The surface this antibody covers on an archaeal Mth938-like domain-containing protein is a patchwork: acidic side chains on a helix, strands carrying hydrophobic residues, and loops rich in charge.

Target sequence: MEVEHYSFGRIRIGGRDYTSDVIVGPDFLKPNWWRKEGHRVFLEDIEEVFDLRPEVVVFGTGASGRVVVDDAVIEKLRNLGAEVIVERTDEAVKRYNKLLKAGRRVVLAAHLTC

Starting antibody Fv: VH: EVQLVESGGGLVQPGRSLRLSCAASGFTSIIVGSNWVRQAPGKGLEWVSGIAIMTGKTSYADSVQGRFTISRDNGKNSLYLQMNSLRAEDTALYFCAKDVVPRGVPFFNFVWGQGTMVTVSS VL: QSELTQPRSVSGSPGQSVTISCTGSSSNIGGGLPVHWYQQHPGKAPKLLISGNSRRPSGVPDRFSGSKSGNTASLTISGLQAEDEADYYCQSRGENPSEHVFGTGTDVTVL

Backbone model:
Amino acid sequence: MEVEHYSFGRIRIGGRDYTSDVIVGPDFLKPNWWRKEGHRVFLEDIEEVFDLRPEVVVFGTGASGRVVVDDAVIEKLRNLGAEVIVERTDEAVKRYNKLLKAGRRVVLAAHLTC
Amino acid sequence: EVQLVESGGGLVQPGRSLRLSCAASGFTSIIVGSNWVRQAPGKGLEWVSGIAIMTGKTSYADSVQGRFTISRDNGKNSLYLQMNSLRAEDTALYFCAKDVVPRGVPFFNFVWGQGTMVTVSS
Amino acid sequence: QSELTQPRSVSGSPGQSVTISCTGSSSNIGGGLPVHWYQQHPGKAPKLLISGNSRRPSGVPDRFSGSKSGNTASLTISGLQAEDEADYYCQSRGENPSEHVFGTGTDVTVL
């Protein structure tokens, strides 16, 4: 599923606007992605992604890059064979779409605000 | 070559139980989920239950929730469906189906067994 | 769970084209979830024809093509052949990642 547009606090996927954080992949969309801490990503926050066996996971850390991805998350994804990319959400969206168009099994986990 | 072989079907009376098994072999693609899909005679495909490979999370169709239990034995490369409180409307050919991700393809798709027939009749 | 609606049957003469629709809602197909298509001959297991709306796997004839627009996915069989007489199902993911939804199925008859 391609990201059609991203701006602060808003992401358009499949012709619909979402105003809460999302996880999206080629065959997967989780709207209203809740995390235990608003600017951290822990193992329990990303469990569905492990079942997707992605080739690449792109984390969008917000417009100001405030989200910190826990080292345990990065390590587990790499142990499952995934490349992990951590970028501000505007760049993360561009990278996700580019990898998706290249036929990669890529997942974007995006924080939409600061 | 990928093979999924179902077993355990048969004729049972309403209210009784059956346990279906599926043995898998020959997979070279990444498997992300295992599923049971049924087809009543002359009817369409109905997804029944699934289990996610990494987390073990299970899901069920509303029509079987509370009566059927999906499980697996990773050591035997086997999938099971425990079917309790069987009804006439559970009469169907039951397929084992694996969610696979072929190399270079970003989408999941099912690989299917040949099915095992369950008939629930007095 | 959402339902994917297909016509009960379509028919065509050899060499003609037929199109099978698969209609969902804004919560699935209209929300951007991809659609997969399966062919099932009588007494056989289903076989993948199209993945990801339009991707044709190796070994599937190029007369099979898929598309999606809005809430509707379509499978087109060009140059219809006798062996194409079968049941056809669309499929997408349900609301939860481990859930799946099949279309109601379409019986294709070759006249």

Antibody residues carry H: for the heavy chain or L: for the light chain, and target residues have no prefix. Numbering runs sequentially along each chain. Every structure and every verdict on binding here comes from computation, and none from experiment. Each design is compared with the baseline, the best design so far.

Q: In CDR-H3, H:G104 only grazes the target's G103. What does G to T at position H:104 do?

A: The design ranks worse, and no reliable pose emerges. Threonine's branched side chain may suit this loop poorly, but there are no contacts to confirm that.

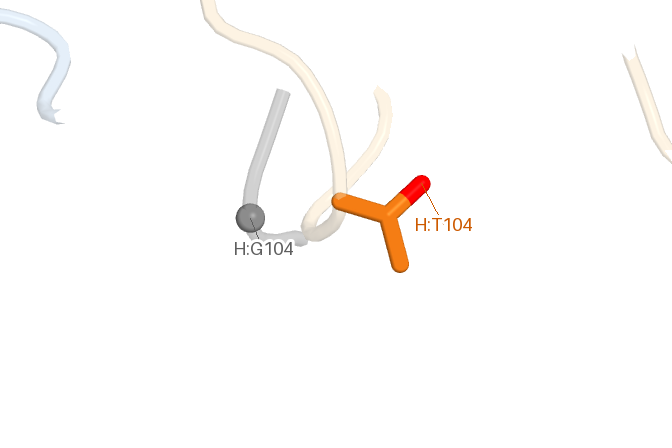
G to T at position H:104, with the old residue gray and the new one orange; target residues, blue in close-ups, are too distant to appear here. Dashes in these pictures mark polar contacts in a single prediction; the discussion ignores those that don't recur across predictions.

Q: L:L33 in CDR-L1 rests against M1. How does L to Y at position L:33 fare?

A: Predicted affinity is about the same. The tyrosine also rests on M1, while L:R93 loses its hydrogen bond to the D27 backbone. The larger ring seems to offer nothing extra, and leucine stays.

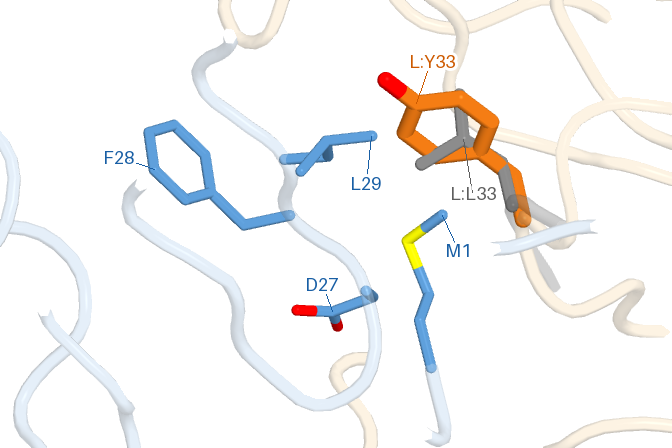
L to Y at position L:33, beside target residues M1, D27, F28 and L29.

Q: H:T55 in CDR-H2 packs against D51 and hydrogen-bonds to it through both backbone and side chain, while H:F107 in CDR-H3 lies on P26. What about T to N at position H:55 together with F to L at position H:107?

A: The pair comes out far behind in the prediction. Its pose is too uncertain to read, and either substitution, or both, could be responsible.

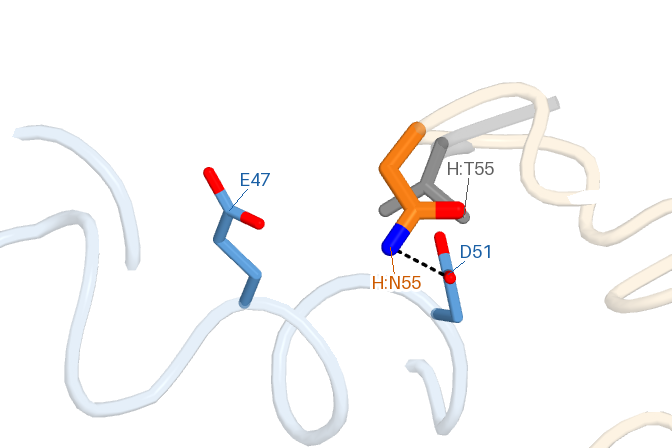
T to N at position H:55, with target residues E47 and D51.

Q: Back at H:G104, with its faint touch on G103, what follows from G to N at position H:104?

A: The ranking hardly moves, so glycine is kept. Asparagine finds no lasting contact with the target. Evidently a side chain can fit here, which suggests that threonine's trouble lies in its shape.

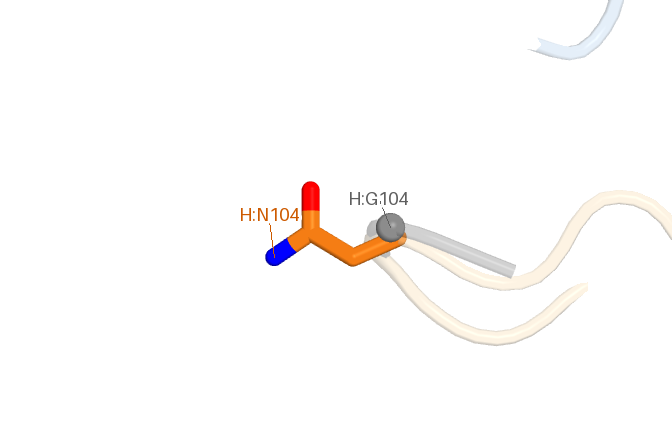
G to N at position H:104, with no target residue near enough to draw.

Q: L:R93 in CDR-L3 hydrogen-bonds to the backbone of D27. What happens with R to D at position L:93?

A: The design is predicted to bind far more weakly and has no dependable pose. A likely reason is that aspartate cannot donate arginine's hydrogen bond and puts a negative charge near the acidic D27.

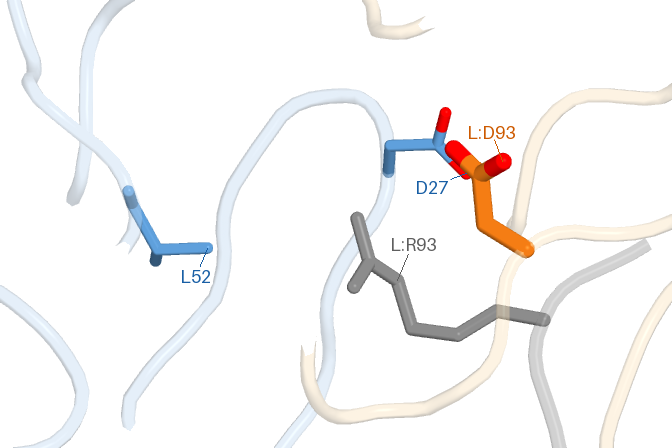
R to D at position L:93, laid onto the baseline's pose, near target residues D27 and L52.

Q: L:P34 in CDR-L1 sits against D27. Where does P to G at position L:34 land?

A: It ranks worse. Glycine makes a backbone hydrogen bond to D27, and H:F107 gains contact with that residue too. These gains apparently fail to replace the proline ring, which both supplies packing and stiffens the loop.

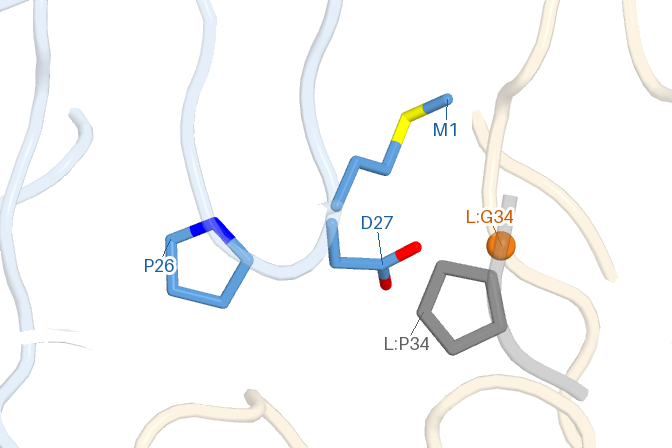
P to G at position L:34, with target residues M1, P26 and D27.

Q: H:T55 holds D51 through packing and hydrogen bonds. What is the effect of T to Q at position H:55?

A: Predicted affinity decreases. Glutamine keeps the hydrogen bonds to D51 and reaches E47, touching it and bonding to its backbone, but H:M54 loses contact with R53. The longer side chain may disturb how its neighbour sits.

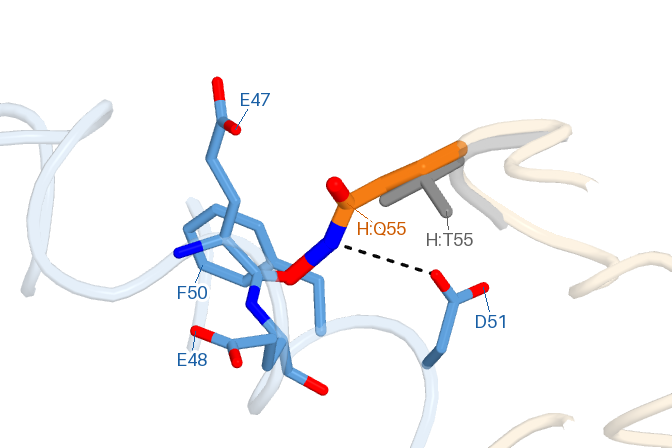
T to Q at position H:55, alongside target residues E47, E48, F50 and D51.

Q: The ring of H:F107 lies on P26. How does F to N at position H:107 compare with the baseline?

A: This substitution is predicted to weaken binding. Asparagine only brushes P26 and D27. Aromatic rings pack well against proline, and a small polar amide probably cannot cover the same surface.

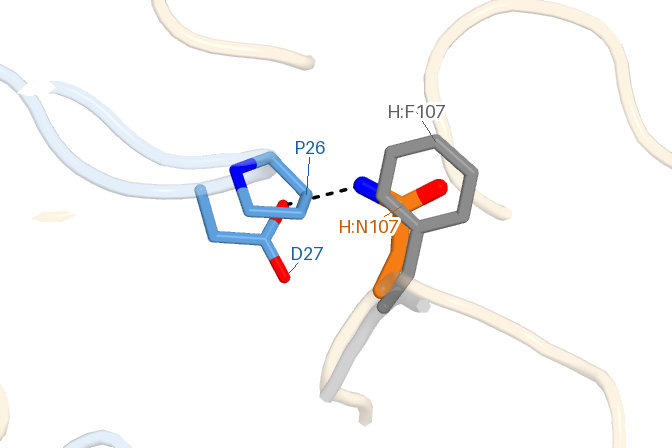
F to N at position H:107, with target residues P26 and D27.

Q: In CDR-H3, H:V101 leans on R105 and H:G104 skims G103. What comes of V to E at position H:101 plus G to R at position H:104?

A: The design ranks far worse, with no trustworthy pose. Glutamate near R105 might look like a salt bridge in waiting, but two long, charged side chains may be hard to fit in this loop. Their effects cannot be separated.

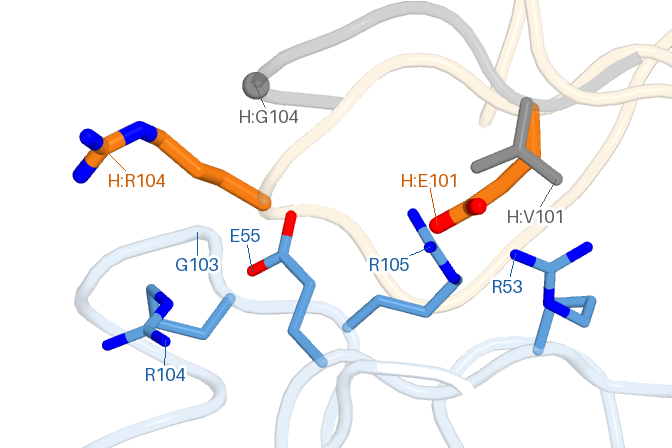
V to E at position H:101 and G to R at position H:104, laid onto the baseline's pose, near target residues R53, E55, G103, R104 and R105.

Q: L:G32 in CDR-L1 makes only glancing contact with M1 and G14. What does G to L at position L:32 bring?

A: Predicted affinity increases, and this design becomes the baseline. Leucine packs against G14 and R16, and L:I29 gains contact with the target's L29 and P31, although L:R93 loses its hydrogen bond to the D27 backbone. The new side chain plausibly fills space that glycine leaves empty, helping the loop settle against the strands.

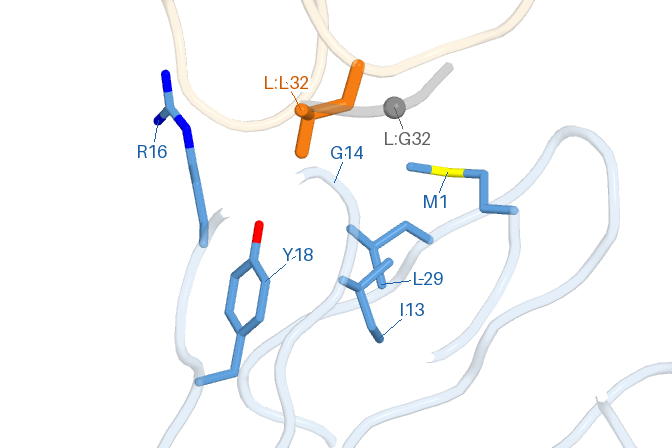
G to L at position L:32, among target residues M1, G14, R16, Y18 and L29.

Q: H:T55 both packs against D51 and hydrogen-bonds to it. How does T to S at position H:55 turn out?

A: It comes out ahead in the prediction, and serine joins L:L32 in the baseline. The hydrogen bonds to D51 remain while the packing goes, and L:N28 gains a backbone hydrogen bond to R16. Serine is threonine without a methyl group, so the hydroxyl appears to be the useful part, perhaps fitting more easily with less bulk beside it.

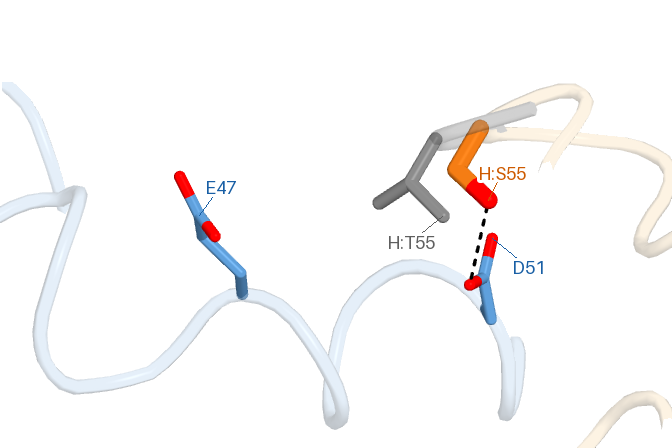
T to S at position H:55, with target residues E47 and D51.

Q: In this baseline, H:P106 in CDR-H3 touches P26 and G103, and L:L32 touches M1, G14 and R16. What about P to H at position H:106 with L to F at position L:32?

A: Predicted affinity decreases sharply. Histidine contacts P26 and L100 and makes a backbone hydrogen bond to R105, and H:I31 gains one to R53. Phenylalanine keeps M1 but trades G14 and R16 for Y18 and L29, while L:N28 lets go of R16 and L:I29 of P31. A displaced CDR-L1 or the loss of proline's rigidity could outweigh the new contacts, but neither is tested alone.

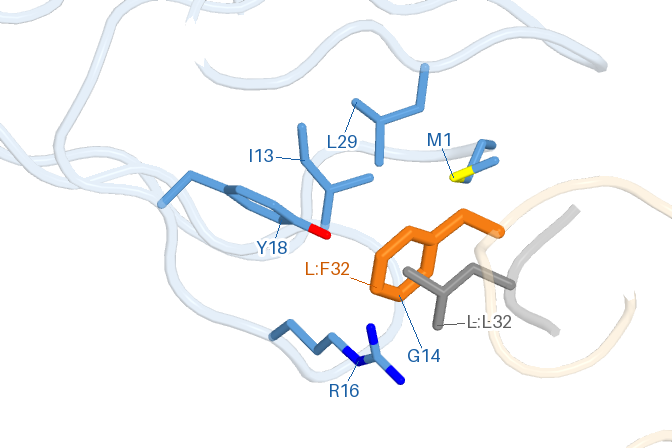
L to F at position L:32, among target residues M1, G14, R16, Y18 and L29.

Q: H:V101 rests on R105, while nearby H:R103 has no consistent partner on the target. What happens with V to A at position H:101 and R to P at position H:103?

A: The design is predicted to bind more tightly, and both substitutions enter the baseline. Alanine just grazes R105, as proline does E55. Elsewhere, L:R93 gains packing against D27 and L:N28 loses its bond to R16. These contacts do little to explain the gain. Proline may steady the loop, or removing arginine may ease repulsion from a basic patch, but the credit belongs to the pair.

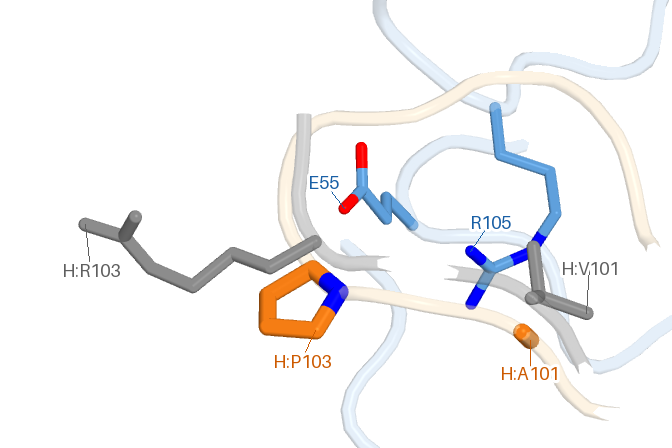
V to A at position H:101 and R to P at position H:103, with target residues E55 and R105.

Q: L:N28 in CDR-L1 now scarcely reaches R16. What does N to D at position L:28 do?

A: The prediction is essentially level, and asparagine stays. Aspartate scarcely reaches R16 either, so the opposite charges are presumably too loosely paired to matter.

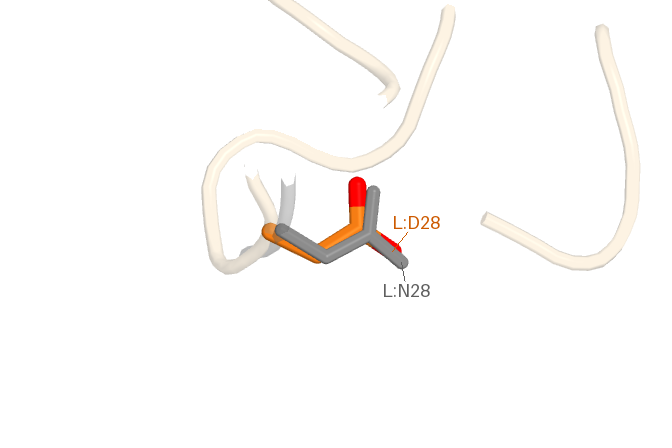
N to D at position L:28, with no target residue close enough to show.

Q: L:P34 now packs against both M1 and D27. How does P to A at position L:34 fare?

A: It comes out behind in the prediction. Alanine touches D27 and makes a backbone hydrogen bond to it, and H:V105 gains one to R105. However, L:L32 trades R16 for M1, L:L33 leaves F28, and L:R93 loses its packing against D27. Taken with the glycine result, this suggests that proline holds the loop in a shape its neighbours depend on.

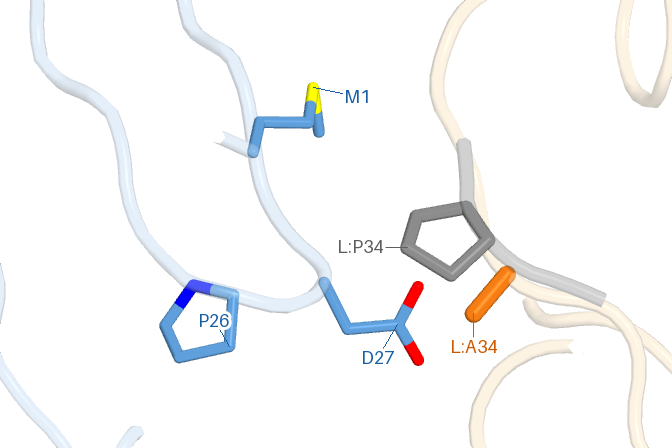
P to A at position L:34, with target residues M1, P26 and D27.

Q: L:S26 in CDR-L1 makes a backbone hydrogen bond to R16. Where does S to I at position L:26 rank?

A: About even with the baseline, which keeps its serine. Isoleucine has no persistent target contact, so this hydrogen bond seems to contribute little.

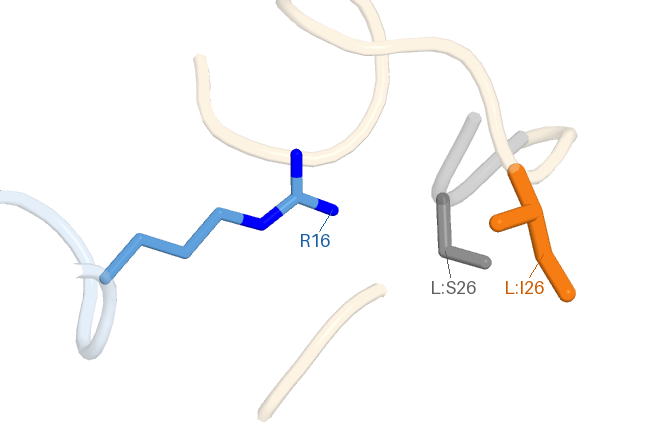
S to I at position L:26, with target residue R16.

Q: H:V32 in CDR-H1 lies against R53. What is the effect of V to Y at position H:32?

A: The design is predicted to bind more weakly. Tyrosine contacts D51 and L52 instead, while H:M54 loses F50 and L:L33 loses F28. The large ring probably nudges the surrounding interface out of place.

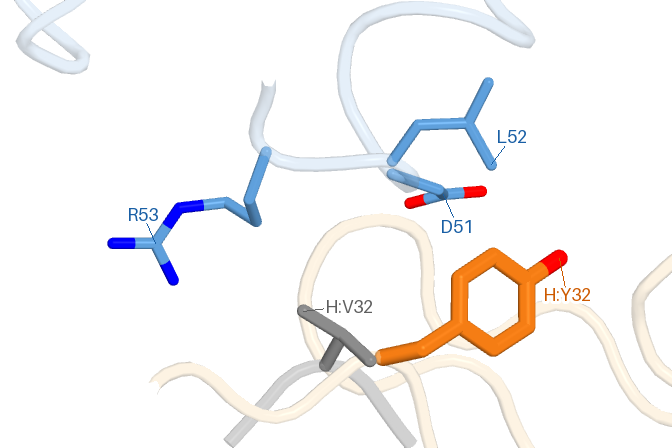
V to Y at position H:32, with target residues D51, L52 and R53.

The best design overall ranks far better than the start. It carries G to L at position L:32, T to S at position H:55, V to A at position H:101 and R to P at position H:103, and its interface is predicted with confidence.

Final sequence: VH: EVQLVESGGGLVQPGRSLRLSCAASGFTSIIVGSNWVRQAPGKGLEWVSGIAIMSGKTSYADSVQGRFTISRDNGKNSLYLQMNSLRAEDTALYFCAKDVAPPGVPFFNFVWGQGTMVTVSS VL: QSELTQPRSVSGSPGQSVTISCTGSSSNIGGLLPVHWYQQHPGKAPKLLISGNSRRPSGVPDRFSGSKSGNTASLTISGLQAEDEADYYCQSRGENPSEHVFGTGTDVTVL

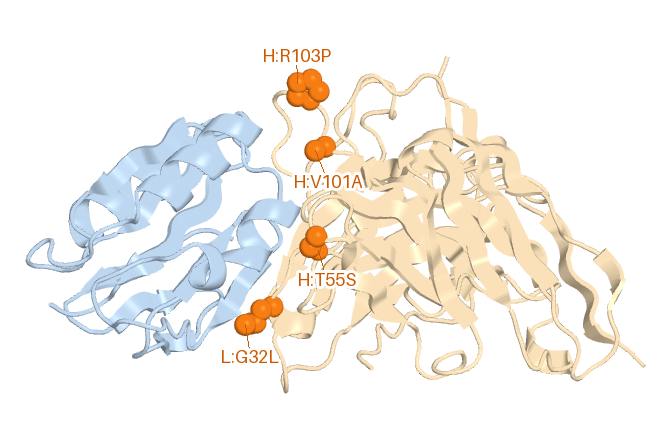
The whole final complex, with the target pale blue, the antibody pale orange and the side chains that differ from the start as orange spheres.

So what does this target want from a binder? Around the helix bearing D51, the predictions favor a small hydroxyl side chain at H:55, with serine ahead of threonine and glutamine behind it. Nonpolar residues surround that site: H:A52 on D51, H:M54 across F50, D51, R53 and L80, and H:I30 and the compact H:V32 on R53.

At P26 and D27, they favor an aromatic ring at H:107, proline at L:34, and arginine over aspartate at L:93. In the final model that arginine forms a salt bridge with D27, which also takes a hydrogen bond from L:H36. H:P106 covers P26, while H:F108 and L:P97 meet L52.

Against G14 and R16, the predictions favor a medium-sized aliphatic side chain, leucine, at L:32. Within CDR-H3, they favor alanine at H:101 and proline at H:103 as a pair.

They argue against a negative charge at L:93, a bulky ring at H:32, threonine at H:104, and long charged residues placed together at H:101 and H:104. They also caution against chasing extra hydrogen bonds: several designs that gain one while giving up existing packing are predicted to bind more weakly.